User: The target is a DUF2288 family protein from Methylococcales.

Target sequence: MSTPQQNNPIELEKINQETAKIKWSELQRFFAAGQAIFIASNLDLICTAQHMAADNNVFLEEAIANNTIHPVTDEQAKEWLANDISTWTVVVKPWLLVQPITPKPD

Starting nanobody sequence: EVKLVESGGGLVQPGGSLRLSCAASGSTLASYKVGWYRQTPGKQRDLVADISVGGTINYGDSVKGRFTISRDNTKNTVYLQMNSLKPEDTAVYYCYGRLFSAPPYWGQGTQVTVSS

Modelled complex:
């Protein structure tokens, strides 16, 4: 839909490549630091990243109230690790946005 | 949603020390910018201290060097160590937490009174 990426020279270039498919097991340091943010499947990941980068507080307030955006919970993290779940990821510094890849109810 | 509960306030003599705690439930504080504001009667809330998610700490000018903010993610708690307290530090101290640029969540406040 739009262009959510930021252009920090080294770290953002390395991290803020397009949407990446990454196993949850490889993201534990971001989860431990509170940087892993769950994005529900009904949201467009790239559009959401743009809203966060733009500090769109109306969008964020609604998404938090709807529970479609929140820090990955301990329960989610345990489940995803046990099931070897992969995620779609996008970096919006200092955040790592993660959408789990199937199965999910809609 | 995160719920914040302050504790540790009370009456203390000038030059004394006090440690405030803010316990969070409902979400991990590690993902929040967290901190403390204080308010005296008839005045606006003033920043005391906060910690960003990335670890950057800011202090209000009047408390710099005397107060130390820290967080313990294993206890989901943020602390304010207040040393060398002065009567001017008398206020209601509010914990706050902010997720991204969303409106902040506030605790209900804890009274700190510095008096002889």
């Amino acid at each position: 839909m739009s262009t959510p990426q930021q252009n920090n020279p080294i770290e953002l270039e390395k991290i803020n490549q397009e949407t990446a498919k990454i196993k949850w097991s490889e993201l534990q340091r971001f989860f431990a630091a509170g940087q892993a943010i769950f994005i529900a499947s009904n949201l467009d990941l790239i559009c959401t990243a743009q809203h966060m980068a733009a500090d769109n507080n109306v969008f964020l307030e609604e998404a938090i109230a709807n529970n479609t955006i929140h820090p990955v919970t301990d329960e989610q993290a345990k489940e995803w690790l046990a099931n070897d779940i992969s995620t779609w990821t996008v970096v919006v510094k200092p955040w790592l946005l993660v959408q789990p890849i199937t199965p999910k109810p809609d | 949603e995160v719920k914040l509960v302050e504790s540790g306030g009370g009456l203390v003599q000038p030059g004394g020390s006090l440690r405030l705690s803010c316990a969070a439930s409902g979400s991990t504080l590690a993902s929040y910018k967290v901190g403390w504001y204080r308010q005296t009667p008839g005045k606006q809330r003033d920043l005391v201290a906060d910690i960003s998610v990335g670890g950057t700490i800011n202090y209000g000018d009047s408390v710099k060097g005397r107060f130390t903010i820290s967080r313990d993610n294993t206890k989901n708690t943020v602390y304010l160590q207040m040393n060398s307290l002065k009567p001017e530090d008398t206020a209601v101290y509010y914990c706050y937490g902010r997720l991204f640029s969303a409106p902040p969540y506030w605790g209900q406040g804890t009274q700190v009174t510095v008096s002889s």

Advisor: All structures and binding outcomes here are predicted by computer, not measured.

User: How does mutating the binder from S to N at position 31 and S to A at position 52 rank against the start?

Advisor: Below it in predicted binding, so the start remains the running best. Binder S31, in CDR1, hydrogen-bonds to the target's G34 backbone and rests against its P71, while binder S52, in CDR2, makes no stable contact. The variant cannot be placed reliably, so its contacts are unknown.

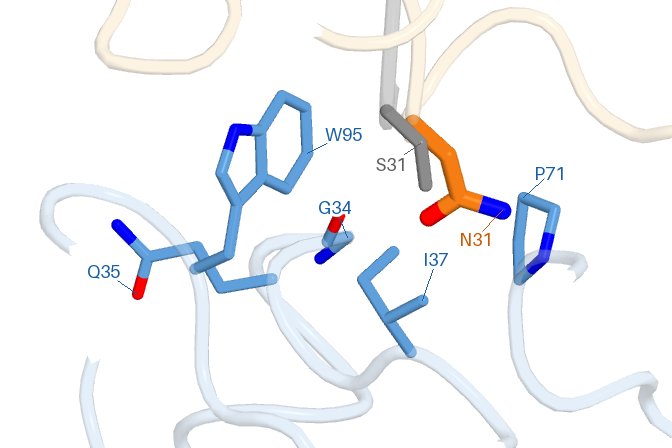
S to N at position 31 near target G34 and P71, with the old side chain gray, the new orange and target residues blue. Here and below, any dashes link polar atoms that lie close in one sampled model; only those that persist from model to model count as bonds in the text.

User: Do S to G at position 27 and S to D at position 31 improve binding?

Advisor: No, predicted binding declines, and the pose is uncertain. Binder S27 only grazes target P71, so losing the hydrogen bond from binder S31 seems the likelier cause, though neither mutation is isolated.

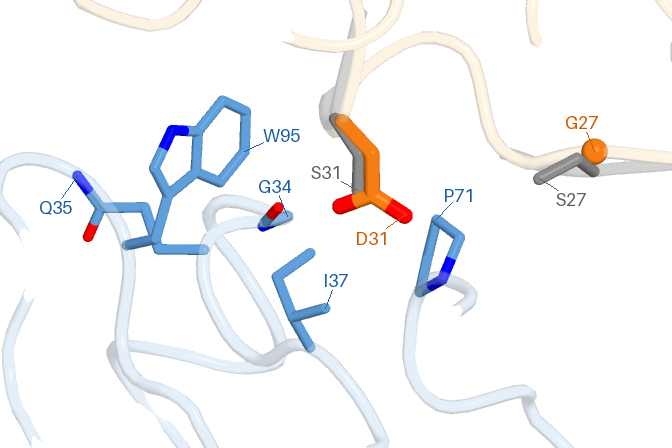
S to G at position 27 and S to D at position 31, overlaid on the earlier pose near target G34 and P71.

User: Should F to E at position 100 with S to G at position 101 be avoided?

Advisor: Yes, predicted binding drops, with no dependable pose. In the binder's CDR3, F100 nestles among target I37, M52, L60, I64, I69 and W95, and S101 meets target D55. A charged glutamate probably suits that hydrophobic pocket poorly, and glycine may loosen the loop.

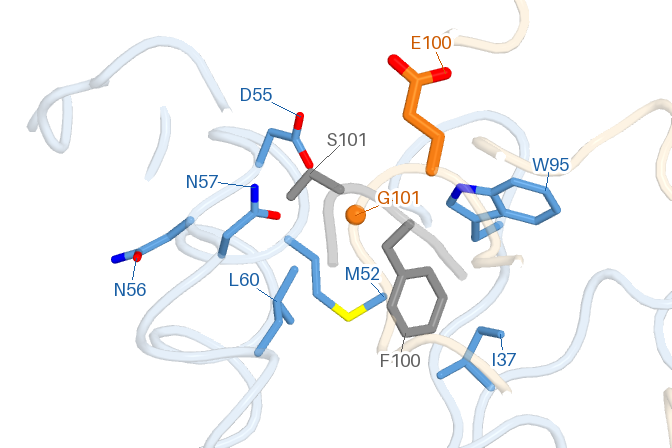
F to E at position 100 and S to G at position 101, near target M52, D55 and W95.

User: Is Y to D at position 105 a gain-of-binding mutation?

Advisor: No, it is predicted to be about neutral and is not kept. This CDR3 tyrosine only brushes target I64, and aspartate makes no lasting contact, so little seems at stake.

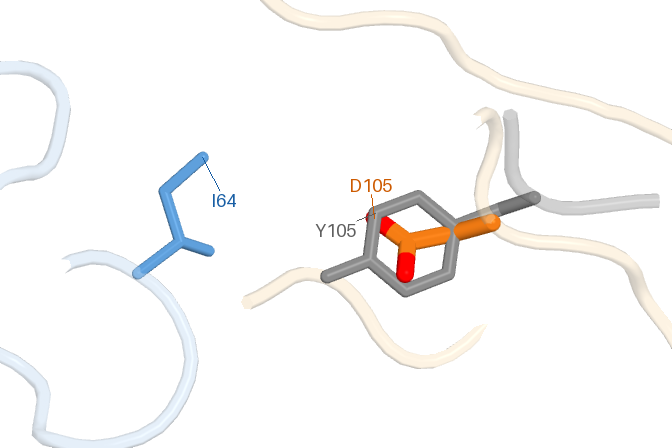
Y to D at position 105, near target I64.

User: Where does A to Y at position 30 with S to Q at position 31 rank?

Advisor: Below the running best in predicted binding. Binder A30 lightly touches target A33 and G34, and the variant has no clear pose. Larger side chains may crowd the spot where binder S31 bonds to the target's backbone, but either mutation could be responsible.

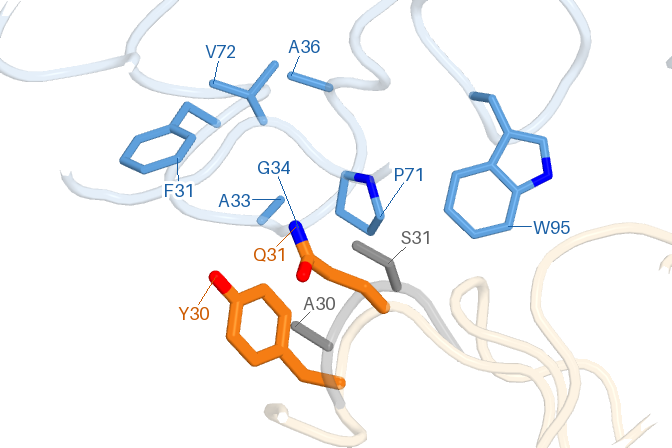
A to Y at position 30 and S to Q at position 31, near target A33, G34 and P71.

User: Does A to L at position 102 improve binding?

Advisor: Yes, predicted binding improves, and this becomes the running best. The CDR3 alanine hardly reaches target N57 and I64, whereas leucine lies against both and target E61. Its longer side chain probably covers this helical surface better, outweighing lost contacts from binder L99 to target I64 and binder P103 to target E61.

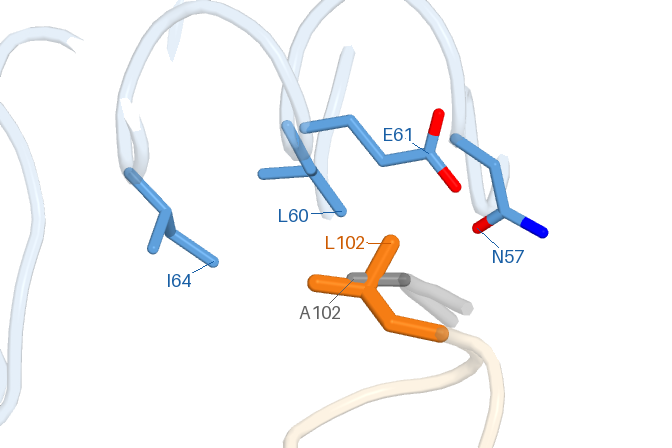
A to L at position 102, near target N57, E61 and I64.

User: Should I avoid S to H at position 31 with L to Q at position 102?

Advisor: Yes, predicted binding drops sharply, leaving no trustworthy pose. Histidine may be too bulky beside target G34, and polar glutamine may forfeit leucine's fit against target N57, E61 and I64.

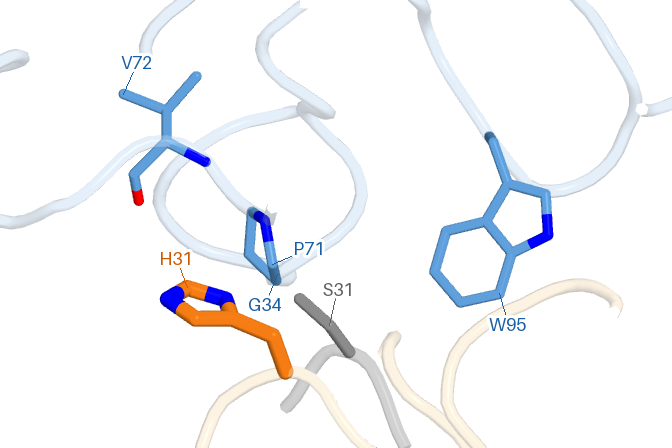
S to H at position 31, near target G34 and P71.

User: Does A to R at position 30 with L to I at position 99 count as a gain?

Advisor: Yes, a large predicted gain, and both join the running best. Where alanine scarcely touched, binder R30 presses on target F31 and G34 and forms a salt bridge with target D74. In CDR3, I99 keeps leucine's contact with target P71 and adds target W95.

Elsewhere, binder T28 now meets target P71, binder V53 meets target G34, and binder S101 hydrogen-bonds to target N57. Charge pairing and closer packing may both contribute.

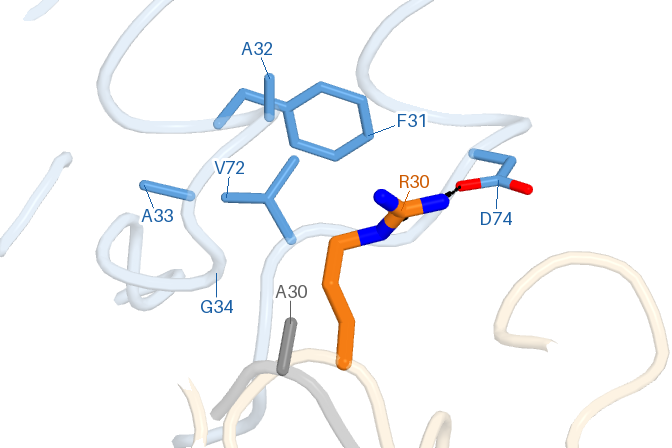
A to R at position 30, near target F31, G34 and D74.

User: How does T to L at position 28 with V to Y at position 53 rank?

Advisor: About level in predicted binding, so the running best stays. In CDR1, L28 retains target P71 and adds target T73. In CDR2, Y53 trades target G34 for target Q35, P94 and W95, while binder I99 loses target P71. Touching more residues brings no evident benefit.

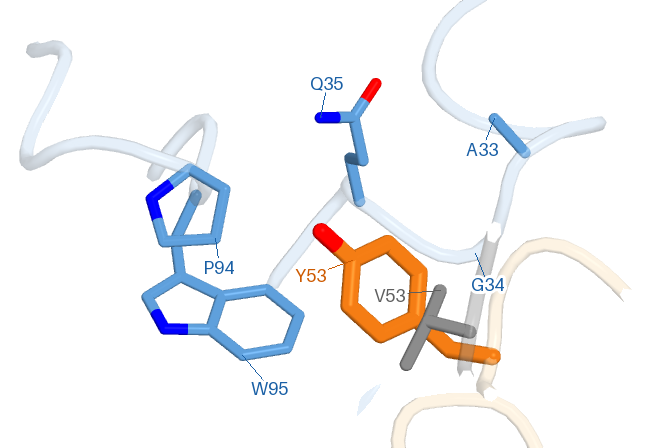
V to Y at position 53, near target Q35, P94 and W95.

User: Is binding better with F to R at position 100?

Advisor: No, it is predicted to decline steeply, with no reliable pose. Phenylalanine fills the target's pocket around M52, L60 and W95, where burying arginine's charge is probably costly. This lone mutation shows how much the position matters.

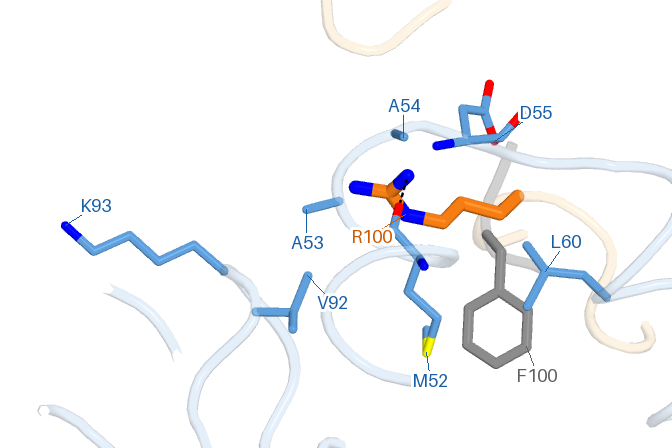
F to R at position 100, near target M52, D55 and L60.

User: Should F to L at position 100 with S to T at position 101 be avoided?

Advisor: Yes, modelled binding falls greatly. Binder L100 still touches target M52, L60 and W95 but misses I37, I64 and I69, and binder I99 loses target W95. Binder T101 preserves serine's contacts with target D55 and N57, adding a backbone hydrogen bond to the latter. An underfilled pocket is therefore the likelier cause.

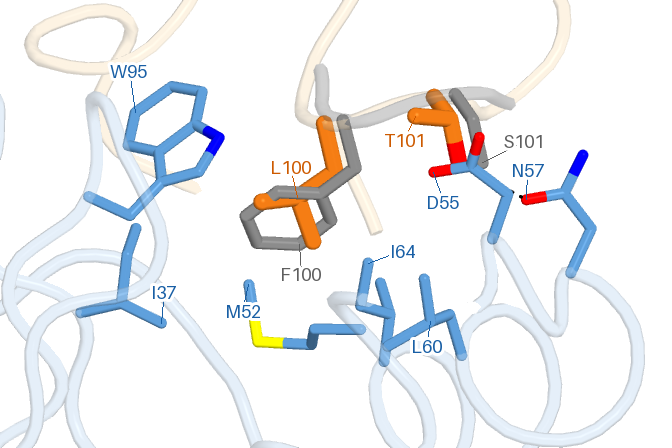
F to L at position 100 and S to T at position 101, near target I37, N57 and I64.

User: Is S to N at position 101 a gain-of-binding mutation?

Advisor: No, predicted binding is roughly unchanged, and serine stays. Asparagine hydrogen-bonds to target D55 instead of N57, plausibly an even trade, although binder I99 loses target W95.

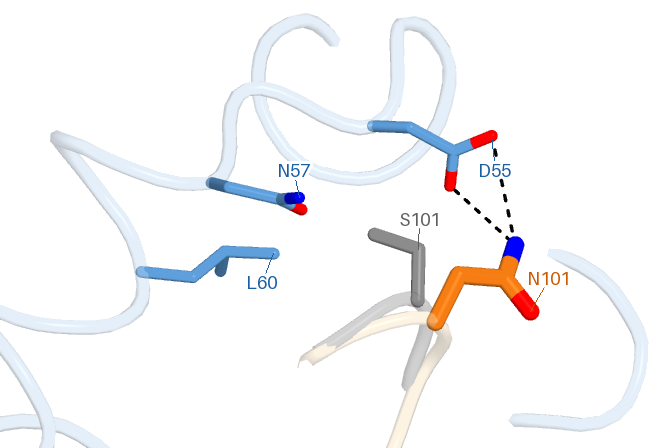
S to N at position 101, near target D55 and N57.

User: Where does F to G at position 100 with L to Q at position 102 rank?

Advisor: Far below the running best in predicted binding, with an unresolved pose. Glycine has no side chain to fill the pocket, and glutamine replaces a leucine now resting on target N57, L60 and E61. CDR3 probably loses much of its hydrophobic grip.

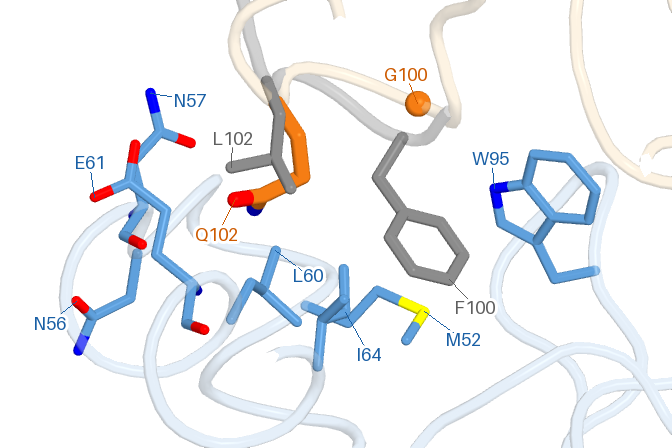
F to G at position 100 and L to Q at position 102, overlaid on the earlier pose near target M52, L60 and E61.

User: Do I to T at position 99 and Y to S at position 105 improve binding?

Advisor: No, predicted binding declines heavily, and no credible pose emerges. Binder Y105 only skims target I64 and tolerated aspartate earlier. Suspicion thus falls on placing a smaller, polar threonine where isoleucine meets target P71 and W95.

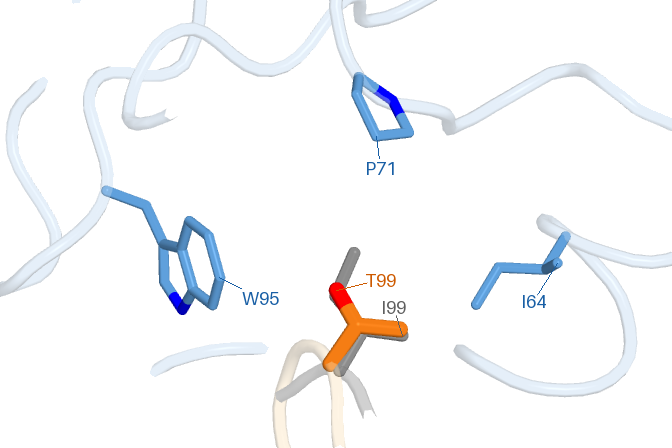
I to T at position 99, near target P71 and W95.

User: Should I avoid T to N at position 28 with G to D at position 54?

Advisor: No, the pair boosts predicted binding, and both enter the running best. Binder N28 exchanges threonine's contact with target P71 for hydrogen bonds to the target's V72 backbone and D74. Binder R30 also gains one to the target's A32 backbone. These bonds plausibly explain the gain, since CDR2 position 54 has no stable contact before or after, but its contribution cannot be excluded.

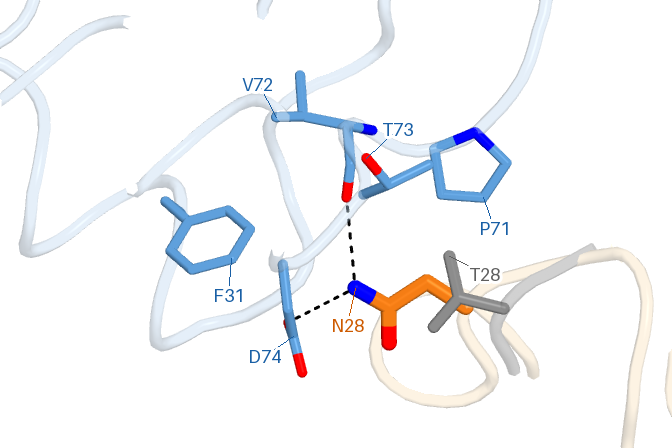
T to N at position 28, near target P71, V72 and D74.

User: Does S to A at position 52 with S to R at position 101 count as a gain?

Advisor: No, the predicted effect is about neutral, and neither is kept. Binder position 52 still makes no steady contact. Binder R101 replaces serine's hydrogen bonds to target D55 and N57 with a salt bridge to D55, which may compensate.

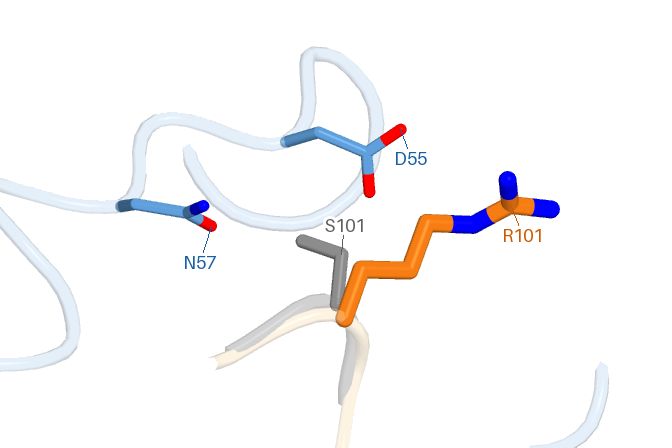
S to R at position 101, near target D55 and N57.

User: Which design is best overall?

Advisor: The one carrying T to N at position 28, A to R at position 30, G to D at position 54, L to I at position 99 and A to L at position 102. Its predicted binding is far better than the start's, and its interface is modelled with confidence.

Final sequence: EVKLVESGGGLVQPGGSLRLSCAASGSNLRSYKVGWYRQTPGKQRDLVADISVDGTINYGDSVKGRFTISRDNTKNTVYLQMNSLKPEDTAVYYCYGRIFSLPPYWGQGTQVTVSS

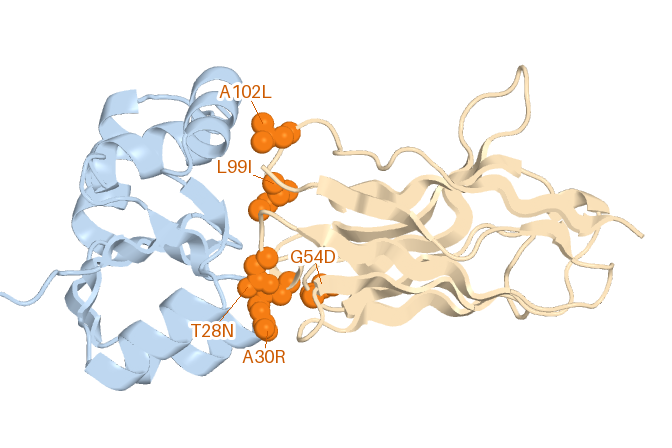
The final complex, with the target pale blue, the binder pale orange and side chains differing from the start as orange spheres.

User: What does this target want from a binder?

Advisor: The predictions favor a hydrophobic CDR3: aromatic F100 filling the target's pocket, I99 against target P71 and W95, and L102 along target N57, L60 and E61. Binder position 101 accepts several polar side chains facing target D55.

In CDR1, they favor hydrogen-bonding N28 and positively charged R30, both engaging target D74 and the target's backbone, plus small S31 beside target G34. Every variant replacing that serine fares worse, though each carries a second mutation.

They argue against charged or smaller residues at binder position 100 and, less certainly, against polar ones at 99 and 102 or larger ones at 31.